Shaping a nanobody to fit a DUF2255 family protein

How do you grip a surface that mixes greasy side chains with acids and hydroxyls? That is the problem posed by our target, a DUF2255 family protein from Actinomycetes. Its site offers proline, valine, methionine and tryptophan to pack against, but the polar groups beside them need new partners if a binder displaces their water.

Here is the target: MPMAAWNEEELARIDAADEVTLESERLDGSLRVPVPMWAVSAGGRAYVRAINGRISPWFRGVQSRNQGRVTATGFGTDVAFHDAEPAEQALVDDAYRAKYGHHDHLGMVLTEQARQATLRLTPR

And here is our starting nanobody: QVQLVESGGGLVQAGDSLRLACAASGIDFSMYIMGWFRQAPGKEREYIARIFGSSRPAYYADSVKGRYTISRDNAKNTAYLQMNSLKPEDTANYYCAAQFFLKFDGSPEDYQYWGQGTQVTVSS

Predicted complex (target, then binder):
Amino acid sequence: MPMAAWNEEELARIDAADEVTLESERLDGSLRVPVPMWAVSAGGRAYVRAINGRISPWFRGVQSRNQGRVTATGFGTDVAFHDAEPAEQALVDDAYRAKYGHHDHLGMVLTEQARQATLRLTPR
Amino acid sequence: QVQLVESGGGLVQAGDSLRLACAASGIDFSMYIMGWFRQAPGKEREYIARIFGSSRPAYYADSVKGRYTISRDNAKNTAYLQMNSLKPEDTANYYCAAQFFLKFDGSPEDYQYWGQGTQVTVSS
């Protein structure tokens, strides 16, 4: 079976966006409240983090079905969510530093709490 | 020091329009979700609308949907609330609020900073 992967244009739009909006699906498929967040790409993959960790309401909402929608200016797509593995964290950290290194708030996404709440997004 | 200053309130007649402004200082404005709330005497504070930073999605409470429009001008560090077709029940003290978008977790009532309010009175 072909694996779901981002094409270069999609990743470029994610990288160009200062923020994305995430909506997770409830069990019945309806979308939860939209949440704005930072997003990065690394190694041909896309990632988000919850700065409040795995207990964050939006992160817990994702975990119920692991499906939803991600939107940025001029771009929106349905996604599946996956917990990022520990081995991915250094690459994801570097992507946040590269994209958002000029922000005073960068440190909020580089905590152990945020790393433990890292999601890899796949298109569907 | 963060300050949010509302302006544009006043006395109007039912059916009239009014435009409120919220001038923000001391924050990196584009990084903040801006919200509007109102509180009538003897009632709990009511959420009205919010607008995300650079992506600009706007969201509204059902009580005002279709009559109010929230907007922002990031170059002027100012959020606006256009209120049309005003009713006596819209009489309240109107507050703007600001929340750093990375801390927003789907709870539209929790804002870090608050203005002091501007009074809107709608006579019949």

Residues are numbered sequentially along each chain, without an antibody numbering scheme. Every structure is predicted, and every effect comes from comparing computed interfaces, with nothing measured.

At the outset, the binder's CDR3 loop supplies most of the contacts, reaching across target P36, M37 and W38, while CDR1 and CDR2 add packing alongside. Each step makes replacements in the parent sequence, meaning the best design so far.

1. We begin with S55R/G106E. In CDR2, S55 grazes target E19 and T21, and in CDR3, G106 grazes target V33 and V35. With both replacements, the binder likely ranks alongside the parent sequence, which we keep. R55 only brushes target T73, while E106 hydrogen-bonds to target N52. The pose shifts and sheds some packing on target P34, P36 and M108, so gains and losses may cancel.

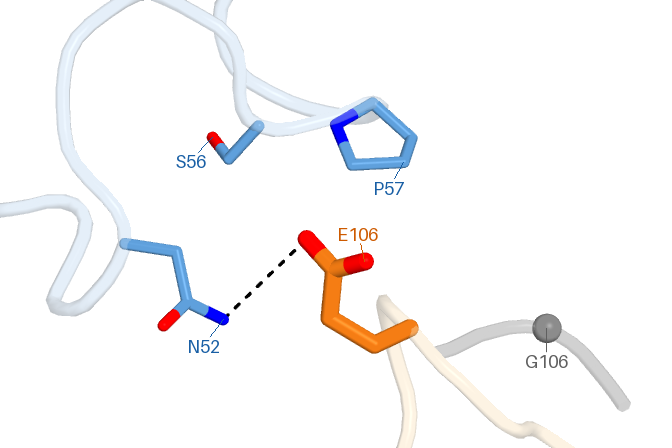
G106E near target N52, S56 and P57, with the old binder laid onto the new pose, the old side chain gray, the new one orange and the target's residues blue. Only one of the repeated predictions is pictured each time, with dashes for its possible hydrogen bonds; the text goes by what most predictions agree on, which may be fewer bonds.

2. F52D replaces a CDR2 ring lying against target P34 and P36. Due to this replacement, the predicted interaction is reinforced, and we carry it forward. D52 still rests on target P36, and although some neighbouring packing goes, binder R50 and K103 gain hydrogen bonds to target P34 and N52, respectively. Perhaps the smaller side chain lets the surrounding residues settle.

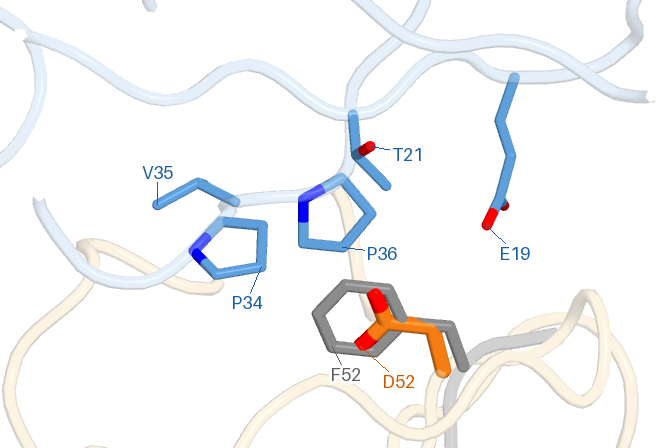
F52D beside target E19, T21, P34 and P36.

3. In R50A/F104Y, R50 of CDR2 starts out bonded to the backbone of target P34, while F104 of CDR3 skims target V35, P36 and W58. Where both replacements are made, predicted affinity falls sharply. Y104 packs against target P36, but A50 has no stable contact, and binder D105 loses its backbone bond to target W58. The lost bonds are plausible causes, though we cannot separate the two replacements.

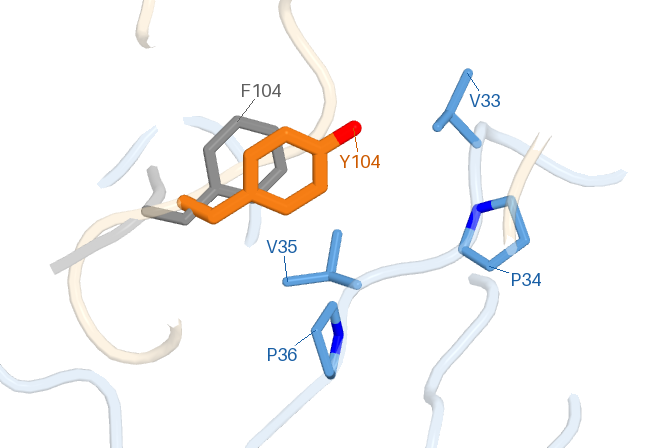
F104Y beside target V33, P34, V35 and P36.

4. R56K alters a CDR2 residue with no lasting hold on the target. The modeled complex suggests that binding is essentially unchanged, so the parent sequence stands. K56 just reaches target T71, and probably neither side chain contributes much.

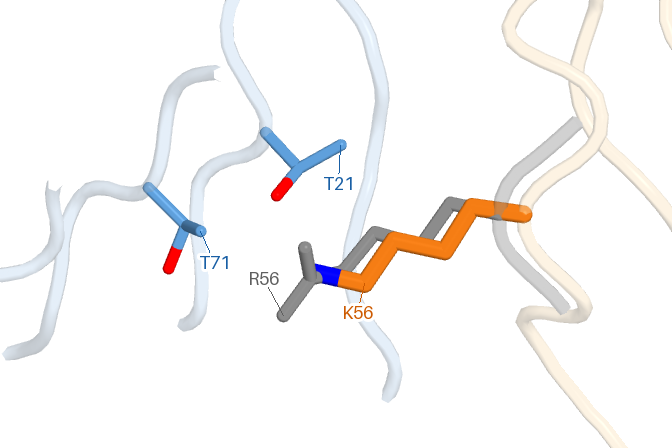
R56K near target T21 and T71.

5. D105T changes a CDR3 aspartate that rests on target P57 and bonds backbone to backbone with target W58. With threonine, the binder likely ranks far below the parent sequence. Both contacts survive, but binder K103 loses its backbone bond to target N52. A branched, neutral side chain may disturb the loop, although the contacts hardly explain so large a drop.

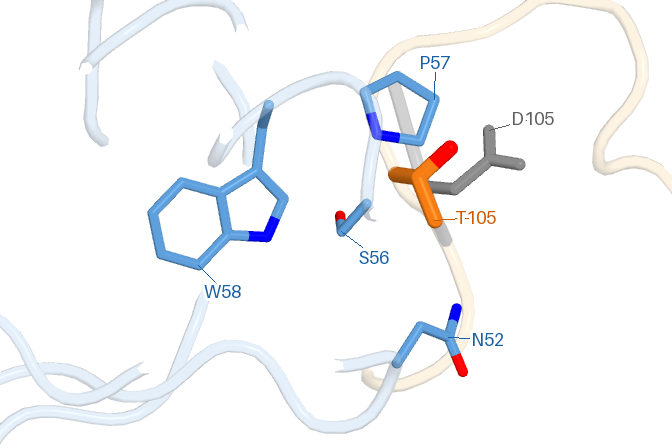
D105T beside target N52, P57 and W58.

6. F101Y adds a hydroxyl to the CDR3 ring nestled among target E19, P36, M37 and W38. As a result, the modeled interaction is undermined. Y101 hydrogen-bonds to target W38 but leaves target M37, and binder K103 loses its bond to target N52. This spot seems to prefer a wholly nonpolar side chain.

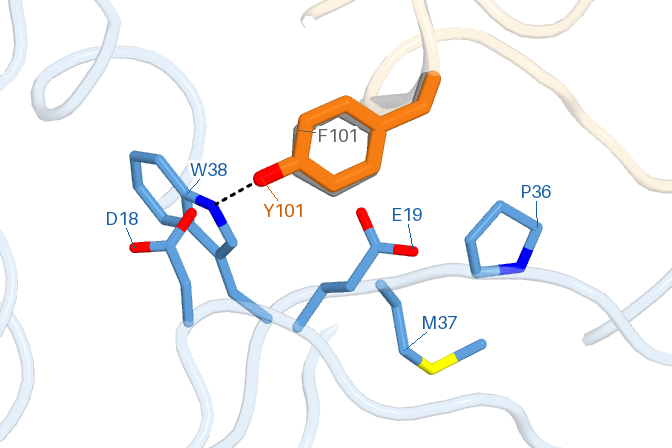
F101Y among target E19, P36, M37 and W38.

7. K103L replaces the CDR3 lysine whose backbone bonds to target N52. Where leucine goes in, computed affinity slips. That bond disappears, and L103 lies against target M108 while binder F100 loses its own contact there. Despite gains elsewhere, the leucine may be competing with a neighbour for the same surface.

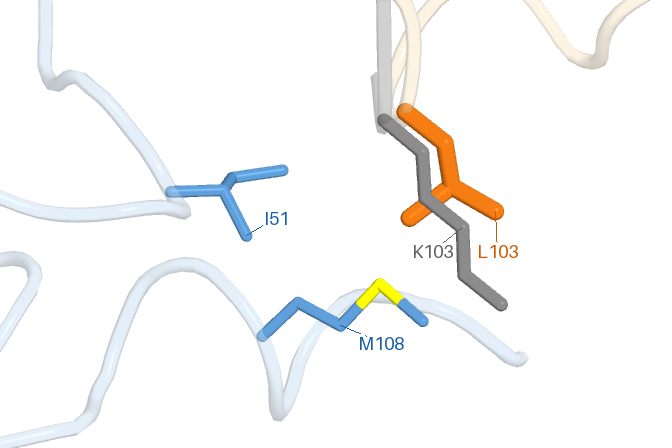
K103L near target I51 and M108.

8. D52Q returns us to the CDR2 aspartate resting on target P36. The modeled complex suggests that glutamine loosens binding relative to the parent sequence. Yet Q52 keeps that packing and adds a hydrogen bond to target T21. Since aspartate outranks both glutamine and phenylalanine, its short reach or its charge may be what counts.

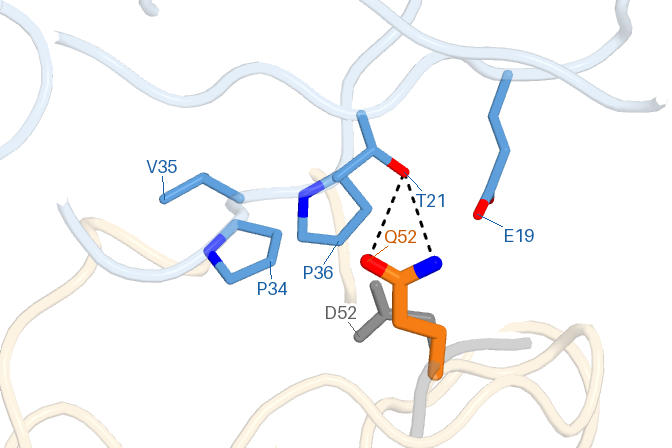
D52Q beside target E19, T21 and P36.

9. S107A removes the hydroxyl from a CDR3 serine in glancing contact with target P57. With alanine, the binder likely ranks below the parent sequence. A107 makes no persistent contact, and target N52 trades its bond to binder K103 for one to binder D105. The serine may work indirectly, by supporting the loop's shape.

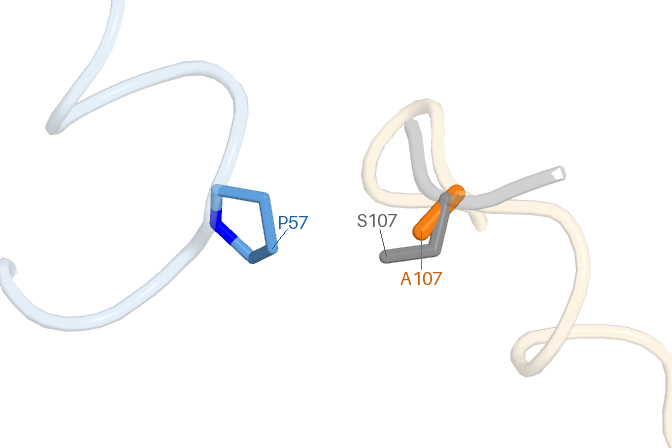
S107A near target P57.

10. L102M exchanges the CDR3 leucine that leans on target W38. Due to this replacement, the predicted interaction is severely undermined. M102 actually reaches further, touching target W38, I51 and V109, while binder Y59 leaves target V33 and binder K103 loses its bond to target N52. Leucine's branched shape may fit better, but the size of the penalty is unexplained.

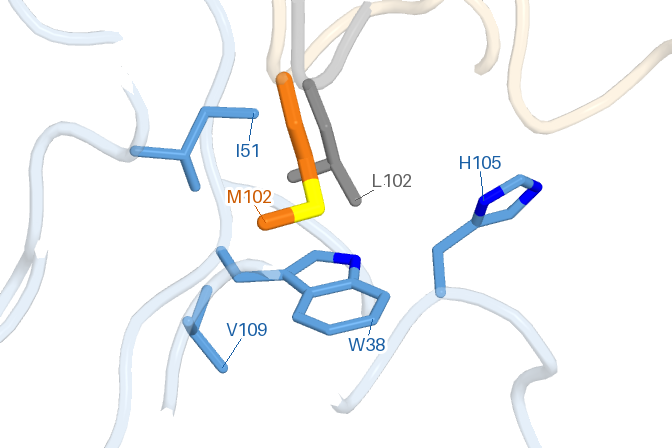
L102M among target W38, I51, H105 and V109.

11. F101M/K103S changes both the ring packed on target E19, P36, M37 and W38 and the lysine whose backbone bonds to target N52. Where the pair is introduced, predicted affinity climbs, giving us a new parent sequence. M101 keeps the ring's partners, while S103 only brushes target I51 and N52. In CDR1, M31 gains packing on target W38 and H105, and binder I33 regains target P36. A flexible methionine might let CDR1 settle closer, but neither replacement can take the credit alone.

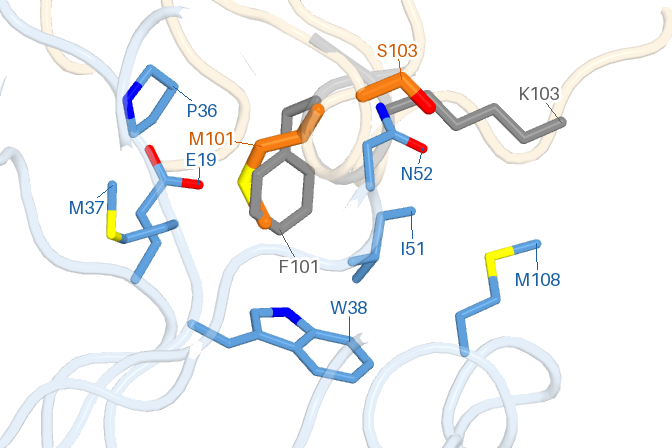
F101M/K103S with target E19, P36, M37, W38, I51 and N52.

12. D28H replaces a CDR1 aspartate that hydrogen-bonds to target H105. The modeled complex suggests looser binding than with the parent sequence. H28 finds no stable partner, and binder M31 also loses target H105. The carboxylate probably helps moor CDR1 to that histidine.

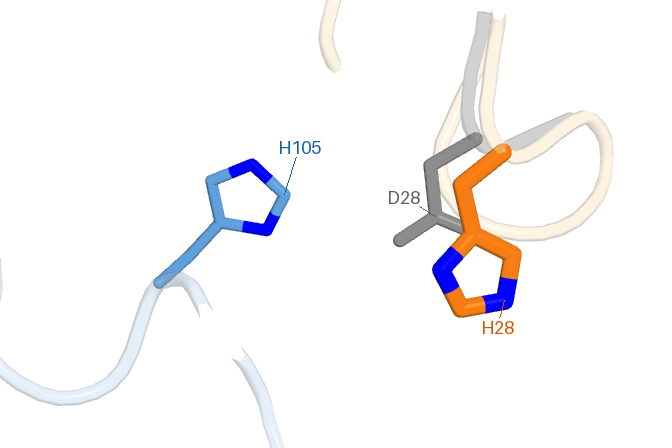
D28H near target H105.

13. P57R concerns the binder's own P57, in CDR2, which has no regular contact with the target. With arginine, the binder likely ranks above the parent sequence, and we adopt it. R57 hydrogen-bonds to target T21 and lies against target T71, while binder S54 and S55 gain bonds to target D18 and E19, respectively. Removing proline may free the loop, and a positive charge may suit this acidic edge.

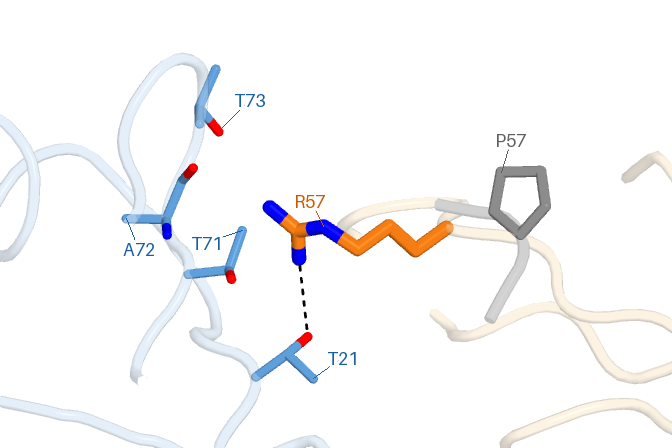
P57R beside target T21, T71, A72 and T73.

14. R57K swaps that arginine, with its hold on target T21 and T71, for another cation. The predicted interaction is undisturbed by the exchange, and arginine stays in the parent sequence. K57 merely grazes both threonines. So the earlier gain probably owes more to charge, or to losing proline, than to arginine's particular contacts.

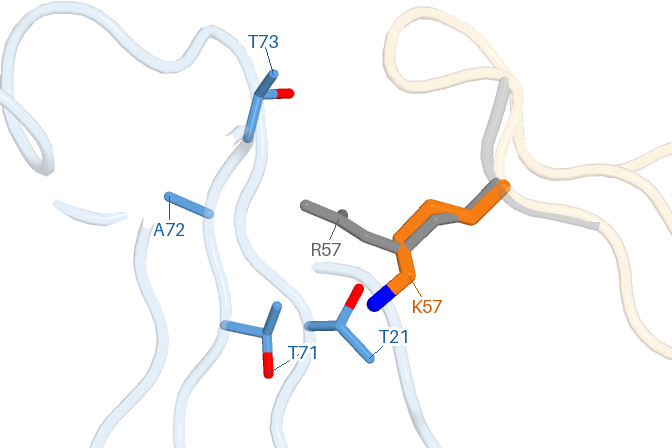
R57K beside target T21, T71, A72 and T73.

15. I33E puts an acid in place of the CDR1 isoleucine packed against target P36. Where this replacement is made, computed affinity drops steeply. E33 scarcely reaches the proline, and binder S54 loses a bond to target E19. The likely cost is a charge stranded beside a nonpolar ring.

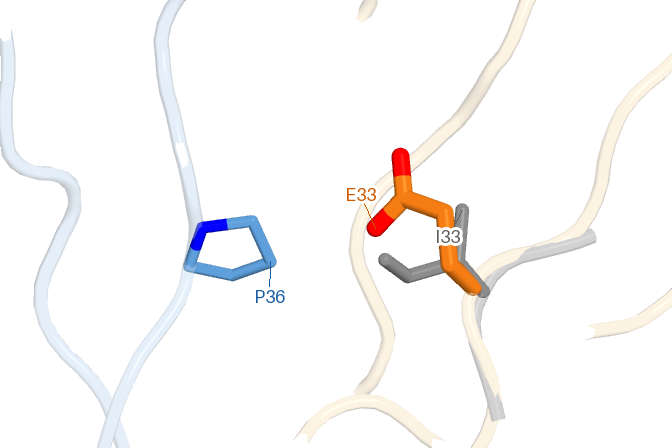
I33E near target P36.

16. R50K shortens the CDR2 side chain that bonds to the backbone of target P34. The modeled complex suggests that lysine loosens binding. K50 skims target P34 and P36 without making the bond. Charge alone seems insufficient here, and arginine's reach and geometry probably matter, which also fits step 3.

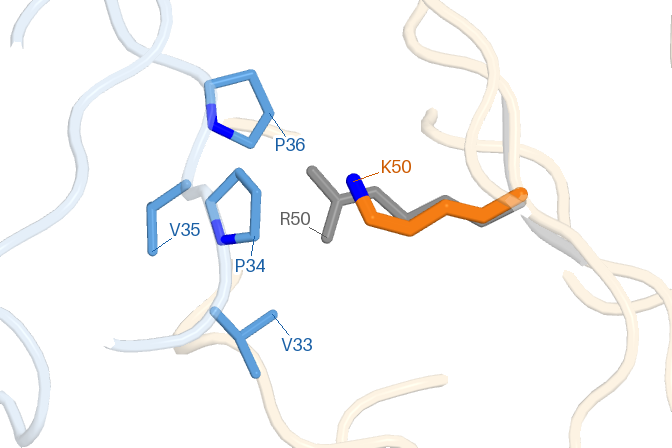
R50K beside target V33, P34, V35 and P36.

17. In S54N/G106H, S54 of CDR2 starts out hydrogen-bonded to target D18 and E19, while G106 of CDR3 lightly touches target V33 and V35. With this pair, the binder likely ranks far below the parent sequence. N54 still packs on target D18 but loses the bonds, and binder H106 presses against target R32, V35 and W58. The broken polar network, the added bulk, or both could be responsible.

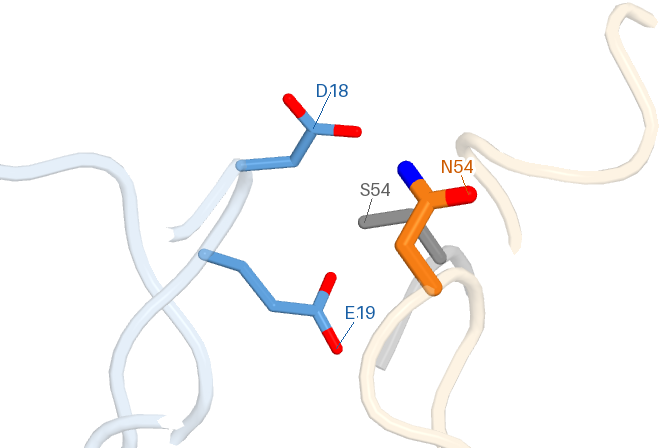
S54N beside target D18 and E19.

The best design overall carries F52D/P57R/F101M/K103S. It is predicted to bind far better than the starting nanobody, and its interface is modeled with confidence.

Here is its sequence: QVQLVESGGGLVQAGDSLRLACAASGIDFSMYIMGWFRQAPGKEREYIARIDGSSRRAYYADSVKGRYTISRDNAKNTAYLQMNSLKPEDTANYYCAAQFMLSFDGSPEDYQYWGQGTQVTVSS

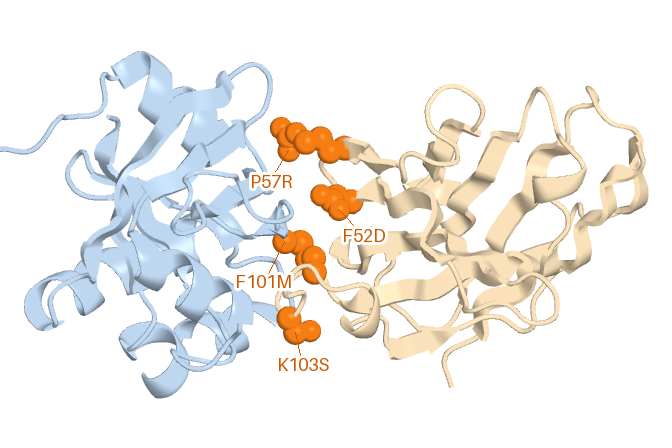
The whole final complex, with the target pale blue, the binder pale orange and the side chains of F52D/P57R/F101M/K103S as orange spheres.

So what does this target want? The predictions favor a nonpolar centre, with binder I33, M101, L102 and F104 covering the target from V35 to W38, and binder F100 on target H105 and M108. Shape matters there: they favor leucine at binder position 102, and methionine at 101 when paired with serine at 103.

Around that centre, they favor well-placed polar groups: binder R50 for the backbone of target P34, binder D28 for target H105, binder S54 and S55 for the acidic edge at target D18 and E19, and binder D105 by target P57 and W58, with binder S107 retained. Binder position 57 accepts either arginine or lysine, and position 52 does best with a short aspartate, despite the like charge of target E19 nearby.

They argue against an acid at binder position 33, tyrosine at 101, leucine at 103 and threonine at 105. They also warn against trusting a replacement because it looks conservative or adds a contact, since its neighbours may lose more than it gains.